Q: What surface of the target does the binder cover?

A: The target is an AsnC/Lrp transcription regulator ligand-binding domain from a Candidatus Bathyarchaeota archaeon. The binder, a nanobody, covers part of a helix, the following loop and a strand. All structures and outcomes here are computed, with no experimental check.

Q: These are the sequences, numbered sequentially along each chain rather than by an antibody scheme.

Target: MASAFVVIKVENREVEKVYADLVALSEVTEAHVIDGIYEVFLLVSTETMSAIEELVQKQIEQIEGVISTLTLIILDPDSKSTSEEIPLATAI

Starting nanobody: DVQLVESGGGLVQPGGSLRLSCAASESSLSSYNMAWYRQGPGEQRELVAVIFIGGAAQYADSVKGRFTISRDNAKNMVYLLMSNLRPEDTAVYYCNRGSRGPWGQGTQVTVSS

Modelled complex:
Amino acid sequence: MASAFVVIKVENREVEKVYADLVALSEVTEAHVIDGIYEVFLLVSTETMSAIEELVQKQIEQIEGVISTLTLIILDPDSKSTSEEIPLATAI
Amino acid sequence: DVQLVESGGGLVQPGGSLRLSCAASESSLSSYNMAWYRQGPGEQRELVAVIFIGGAAQYADSVKGRFTISRDNAKNMVYLLMSNLRPEDTAVYYCNRGSRGPWGQGTQVTVSS
């Protein structure tokens, strides 16, 4: 089980539509419209860290109105990490 | 193939309350984020409320404090409790698994004095 925060920059006037598309993804366990540099904050959960990257690149970033994302991987402090296979963050 | 059936709509005066129900016949709703949408005359369908798999809920600004989404996984049901209804809440209301999948017939809510 892998988790991440994903913050999403959305085109003006598209936030409601993008939010609705995001909550349709079963990997999304929380979603909030926020006021700041980014417009939507997600908590996502997947089977593997590579599945987080797939979710972001192939589903979230493909939603019409999404300008960019930032992914913050949540690390389990007790895990023995071999995380060299997966980028820990995606900028822009 | 999931079929969702909405019910509980009707005619109500401003300030009134209604509870909408969403039932599925073939699959467990507990595996999905579930949402209520509405569509007024000549308008696009808009998200009203969502309940996530873990039980958290989120609402459109226009209904915050007045509407409550809930689910009962044992009965395989999702509900929308609507309080302090206003004429602008008049719409056909739909439930769905997010914004995807087939839409049901919906249930008409009419708020009129």

Each step mutates the parent sequence, the best design so far, and is compared with it. What does G98→I do?

A: The binder's G98, in CDR3, only grazes the target's A24. With isoleucine, predicted affinity is much lower, and the nanobody cannot be placed reliably. A branched side chain probably lacks room beside the helix, or distorts the loop.

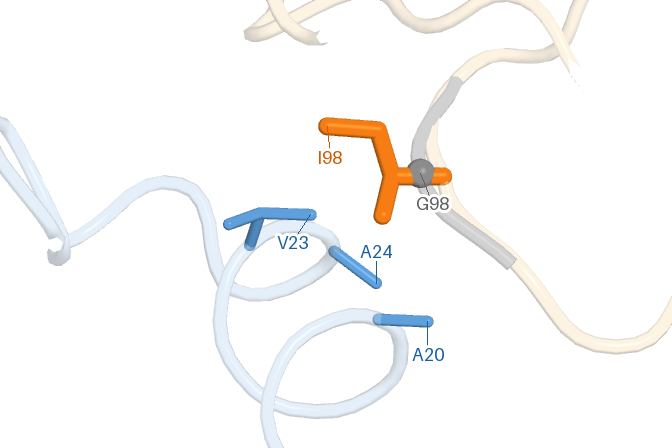
G98→I, overlaid on the parent's pose near target A20, V23 and A24, with the old side chain gray, the new one orange and target residues blue. Throughout, dashed lines are the polar contacts of just the one model drawn; a bond that most other predictions lack is treated as absent in the text.

Q: What about I53→Y + Q58→N, both in CDR2?

A: I53 brushes the target's S26, and Q58 hydrogen-bonds to its H32. The pair gives lower predicted affinity and an uncertain pose. Tyrosine may be too bulky, or asparagine too short to reach H32; this step cannot separate them.

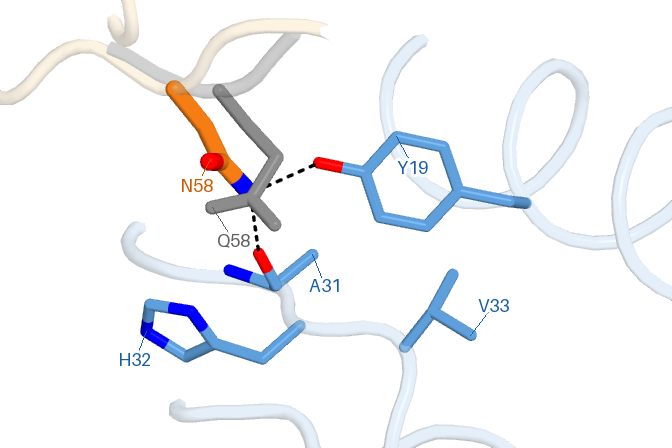
Q58→N beside target Y19, A31, H32 and V33.

Q: And N33→T + R100→L?

A: N33, in CDR1, hydrogen-bonds to the target's backbone at V23, L25 and V28, while R100, in CDR3, rests against A24. Predicted affinity is far lower, with no dependable pose. Threonine probably cannot reproduce the amide's bonds where the helix ends, though the leucine may contribute too.

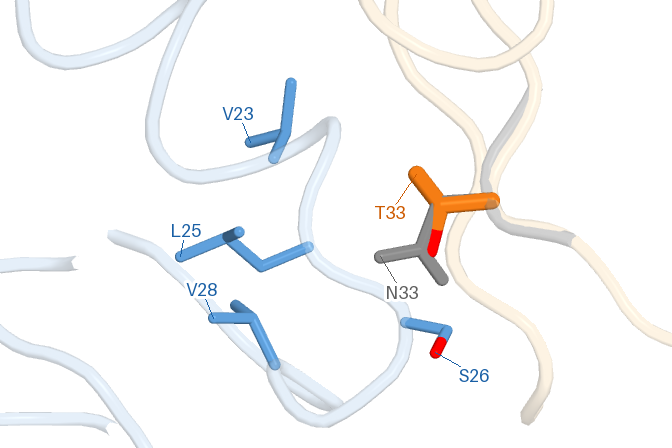
N33→T, overlaid on the parent's pose near target V23, L25, S26 and V28.

Q: How does Q58→H fare on its own?

A: It replaces the glutamine bonded to the target's H32. Predicted affinity comes out lower, and the placement is unreliable. Histidine can form hydrogen bonds, but its rigid ring may not present them at the angles an amide can.

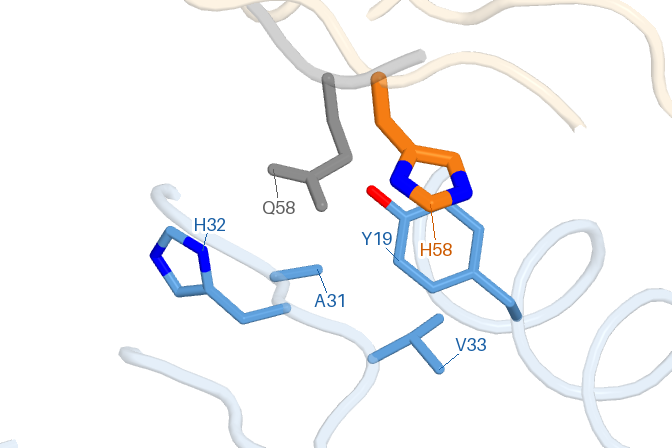
Q58→H beside target Y19, A31, H32 and V33.

Q: What happens with S31→N + V50→K?

A: S31, in CDR1, skims the target's S26, and V50, in CDR2, sits against V23. This variant has much lower predicted affinity and no trustworthy pose. Lysine is the likelier cause, since burying a charge against a nonpolar side chain is costly, but it is not tested alone.

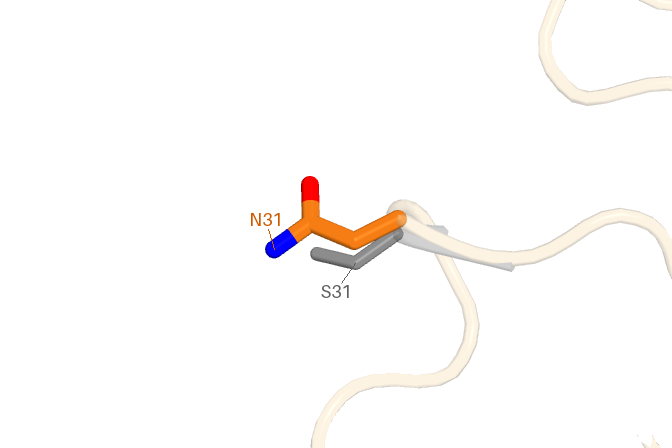
S31→N, overlaid on the parent's pose, with no target residue close enough to be drawn.

Q: What about Q58→N + R97→F?

A: Q58 has its bond to the target's H32, and R97, in CDR3, makes slight contact with A24. Predicted affinity is higher, so both mutations enter the parent sequence. N58 bonds to Y19 and the backbone of A31, while F97 still only grazes A24. The shorter amide seems to suit these new partners. Yet it also appeared in the unfavorable pairing with I53→Y, so the credit cannot go to N58 alone.

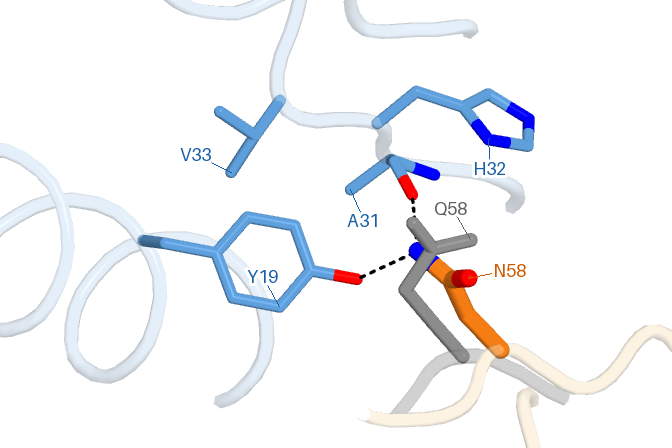
Q58→N with target Y19, A31, H32 and V33.

Q: Next is G98→L + R100→G. How does it compare?

A: G98 lightly touches the target's V23 and A24, and R100 leans on A24. Predicted affinity is much lower, and no clear pose emerges. As with isoleucine, bulk at 98 may crowd the helix, while glycine at 100 removes a side chain and could loosen the loop.

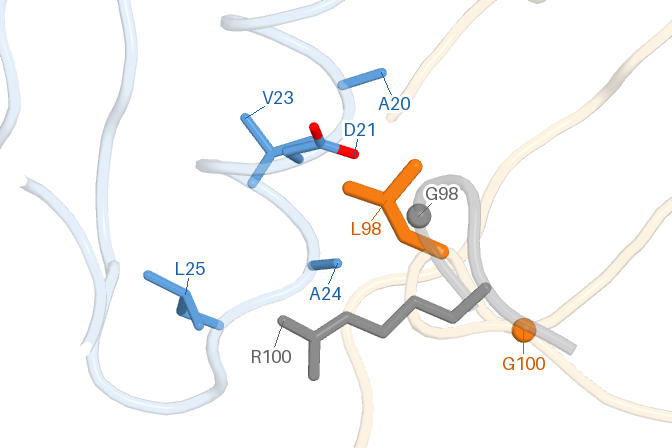
G98→L + R100→G near target A20, D21, V23, A24 and L25.

Q: And I53→R + N58→D?

A: I53 now lies against the target's S26, and N58 bonds to Y19 and A31. The result is lower predicted affinity. R53 gains a hydrogen bond to the S26 backbone, but D58 keeps only the bond to Y19. Aspartate lacks asparagine's hydrogen-bond donor, which could explain losing A31, although arginine may carry its own cost.

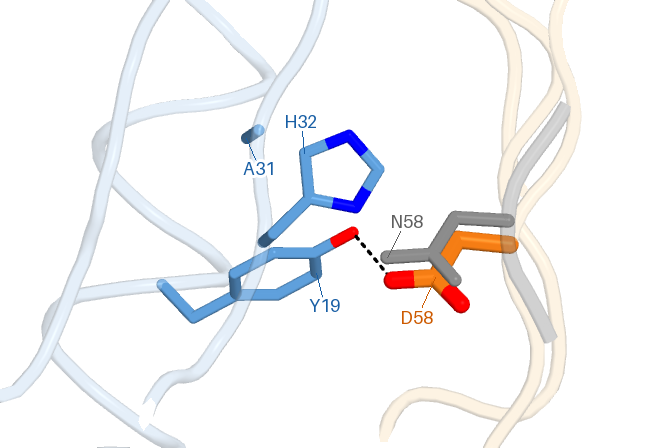
N58→D beside target Y19, A31 and H32.

Q: What does R100→I do alone?

A: The arginine rests on the target's A24. With the swap, predicted affinity is lower. Isoleucine also rests on A24, so the contacts do not explain the difference. A polar side chain may simply be more suitable near the acidic D21.

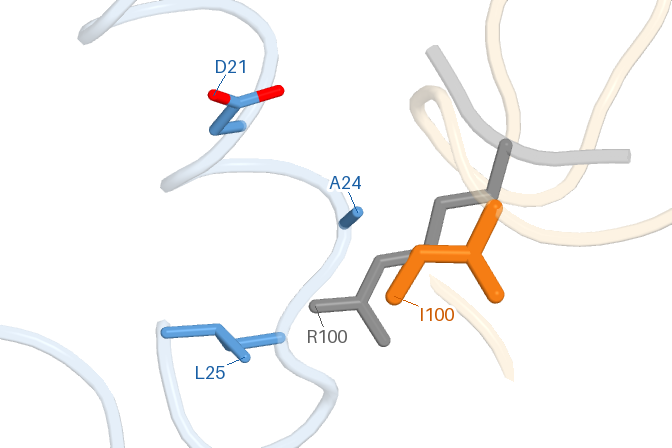
R100→I near target D21, A24 and L25.

Q: How about V50→G + S99→R?

A: V50 covers the target's V23, while S99, in CDR3, contacts A20 and hydrogen-bonds to D21. Far lower predicted affinity follows, along with an uncertain placement. Glycine would leave a gap over V23, and arginine, despite a charge that complements D21, may be too large here. Either could be responsible.

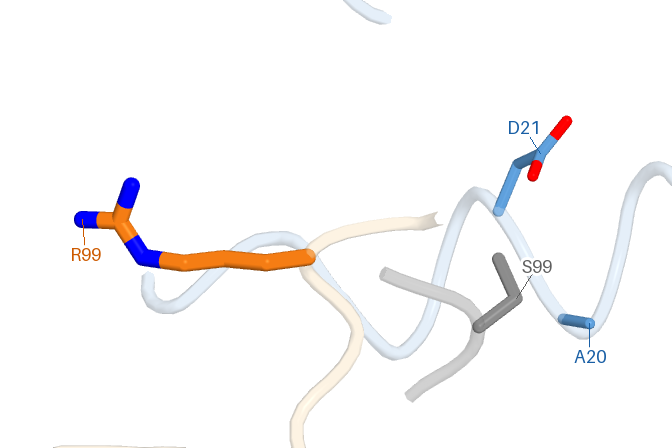
S99→R, overlaid on the parent's pose near target A20 and D21.

Q: What comes of S31→L + R100→N?

A: S31 is just within reach of the target's S26, and R100 lies on A24. Predicted affinity is essentially unchanged, and the parent sequence stays. L31 remains marginal at S26, and N100 gives up A24 for a faint contact with D21. Unless the effects cancel, 31 is tolerant and 100 accepts another polar residue.

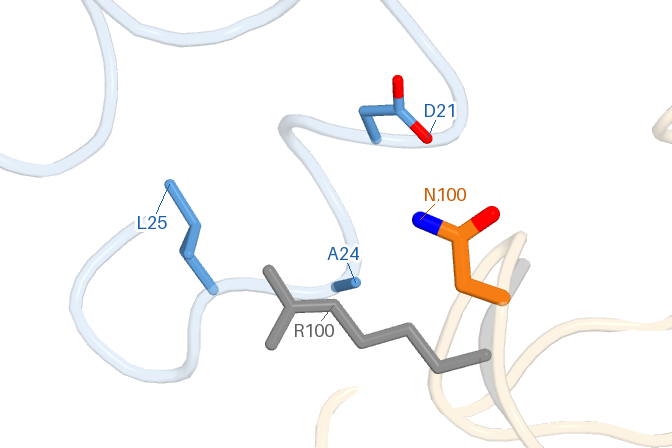
R100→N near target D21, A24 and L25.

Q: And the neighboring mutations G98→A + S99→P?

A: G98 skims the target's V23 and A24, while S99 meets A20 and bonds to D21. Together they give higher predicted affinity, and both are carried forward. A98 has no consistent target contact, but P99 nestles against A20, D21 and A24, and the binder's R100 now forms a salt bridge with D21. Both replacements restrict the backbone, so they may hold CDR3 in a shape that fits the helix. Their separate contributions are unknown.

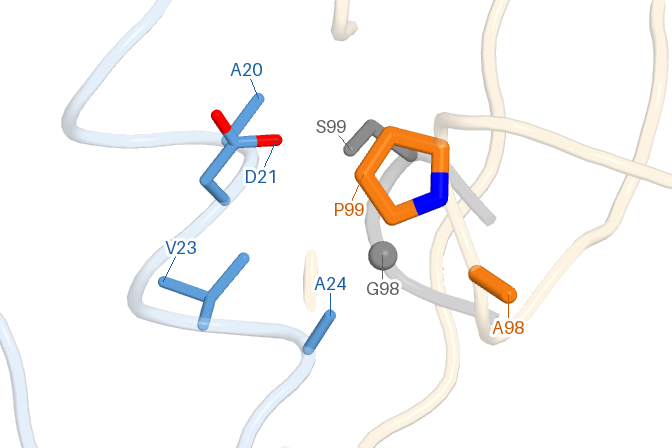
G98→A + S99→P near target A20, D21, V23 and A24.

Q: What about I53→V + N58→H?

A: I53 contacts the target's S26, and N58 ties into Y19 and the A31 backbone. Predicted affinity ends up much lower, without a reliable pose. Histidine was already unfavorable alone at 58, so losing the amide is a plausible cause. The shorter valine may add to it.

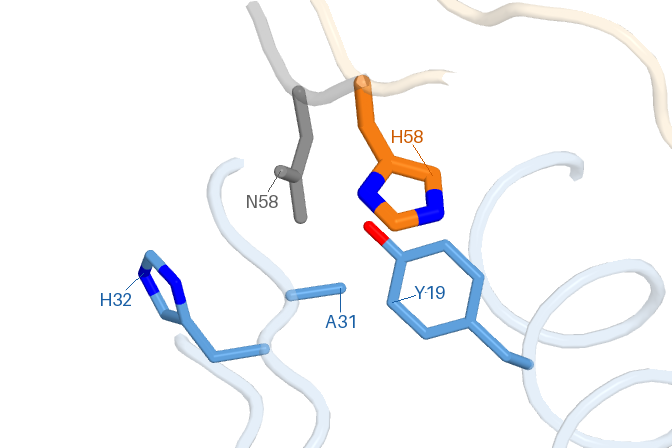
N58→H beside target Y19, A31 and H32.

Q: How does F52→L + P99→G fare?

A: F52, in CDR2, spans the target's V23, V28, T29, E30 and A31, and P99 sits on A20, D21 and A24. For this pair, predicted affinity is far lower and the binding position is unclear. Leucine probably covers less than the aromatic ring, and glycine gives up proline's surface and stiffness, so two contact patches may weaken at once.

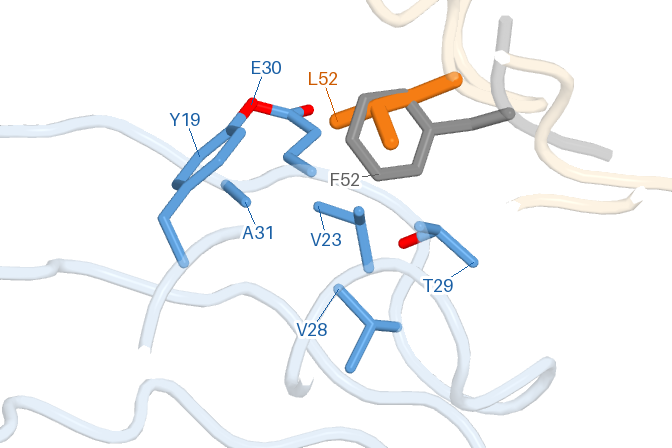
F52→L near target Y19, V23, V28, T29, E30 and A31.

Q: What does G54→P do?

A: G54, in CDR2, makes no lasting contact with the target. Predicted affinity is higher with proline, which joins the parent sequence. P54 presses against the target's T29. The gain belongs to this single mutation, and probably comes from the added contact, a stiffer turn, or both.

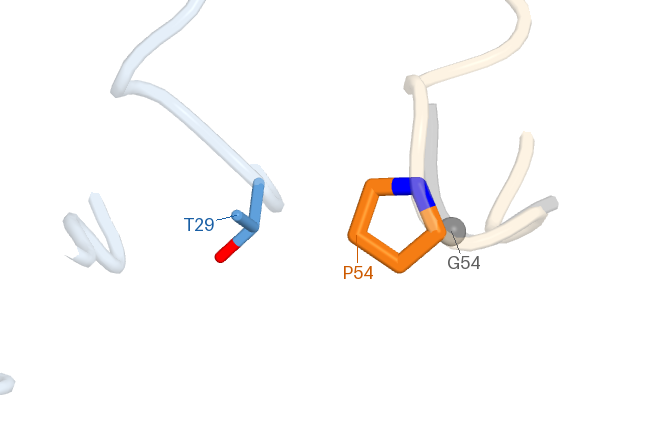
G54→P beside target T29.

Q: And S31→P + I53→R?

A: S31 brushes the target's S26, and I53 sits against it. Here predicted affinity is lower. P31 still only brushes S26, while R53 both lies against it and bonds to its backbone, so the contacts do not account for the drop. Arginine at 53 has now appeared in two unfavorable pairs, but proline could also be distorting CDR1.

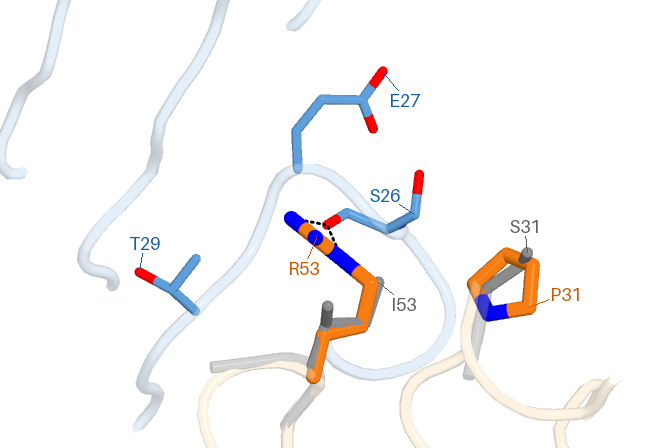
S31→P + I53→R near target S26, E27 and T29.

Q: Which design is best overall?

A: The one carrying G54→P + Q58→N + R97→F + G98→A + S99→P. Its predicted affinity is much higher than the starting nanobody's, and its interface is modelled with confidence.

Final nanobody: DVQLVESGGGLVQPGGSLRLSCAASESSLSSYNMAWYRQGPGEQRELVAVIFIPGAANYADSVKGRFTISRDNAKNMVYLLMSNLRPEDTAVYYCNFAPRGPWGQGTQVTVSS

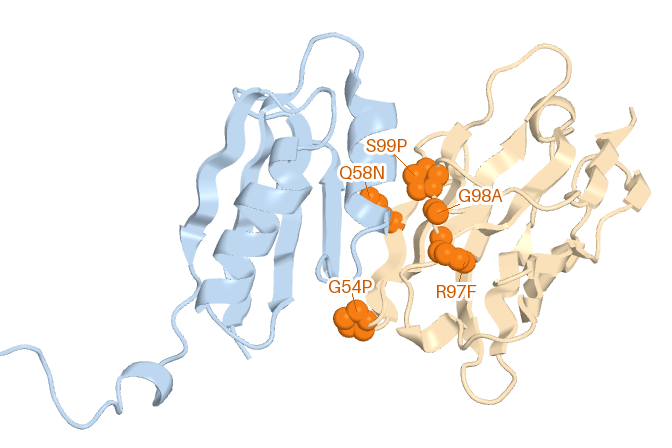
The whole final complex, with the target pale blue, the binder pale orange and side chains that differ from the start as orange spheres.

Q: So what does this target want from a binder?

A: The predictions favor nonpolar coverage around the target's V23, with well-placed amides alongside. The binder's V50 and aromatic F52 supply that coverage, and framework L47 meets Y19. N33 bonds to the backbone at the helix end, and N58 to Y19 and A31. The evidence for keeping 33, 50 and 52 comes from their contacts and from paired mutations only.

Along the helix, the favored arrangement is a small residue at 98, proline at 99 and a polar residue at 100, where arginine can pair with D21. F97 is retained, though its role is unclear. At the target's loop and strand, the preferred design has I53 against S26 and P54 against T29.

The predictions argue against bulk at 98, histidine at 58 and isoleucine at 100. Less directly, they discourage charge or a cavity at 50, a smaller side chain at 52, and losing the amide at 33 or 58.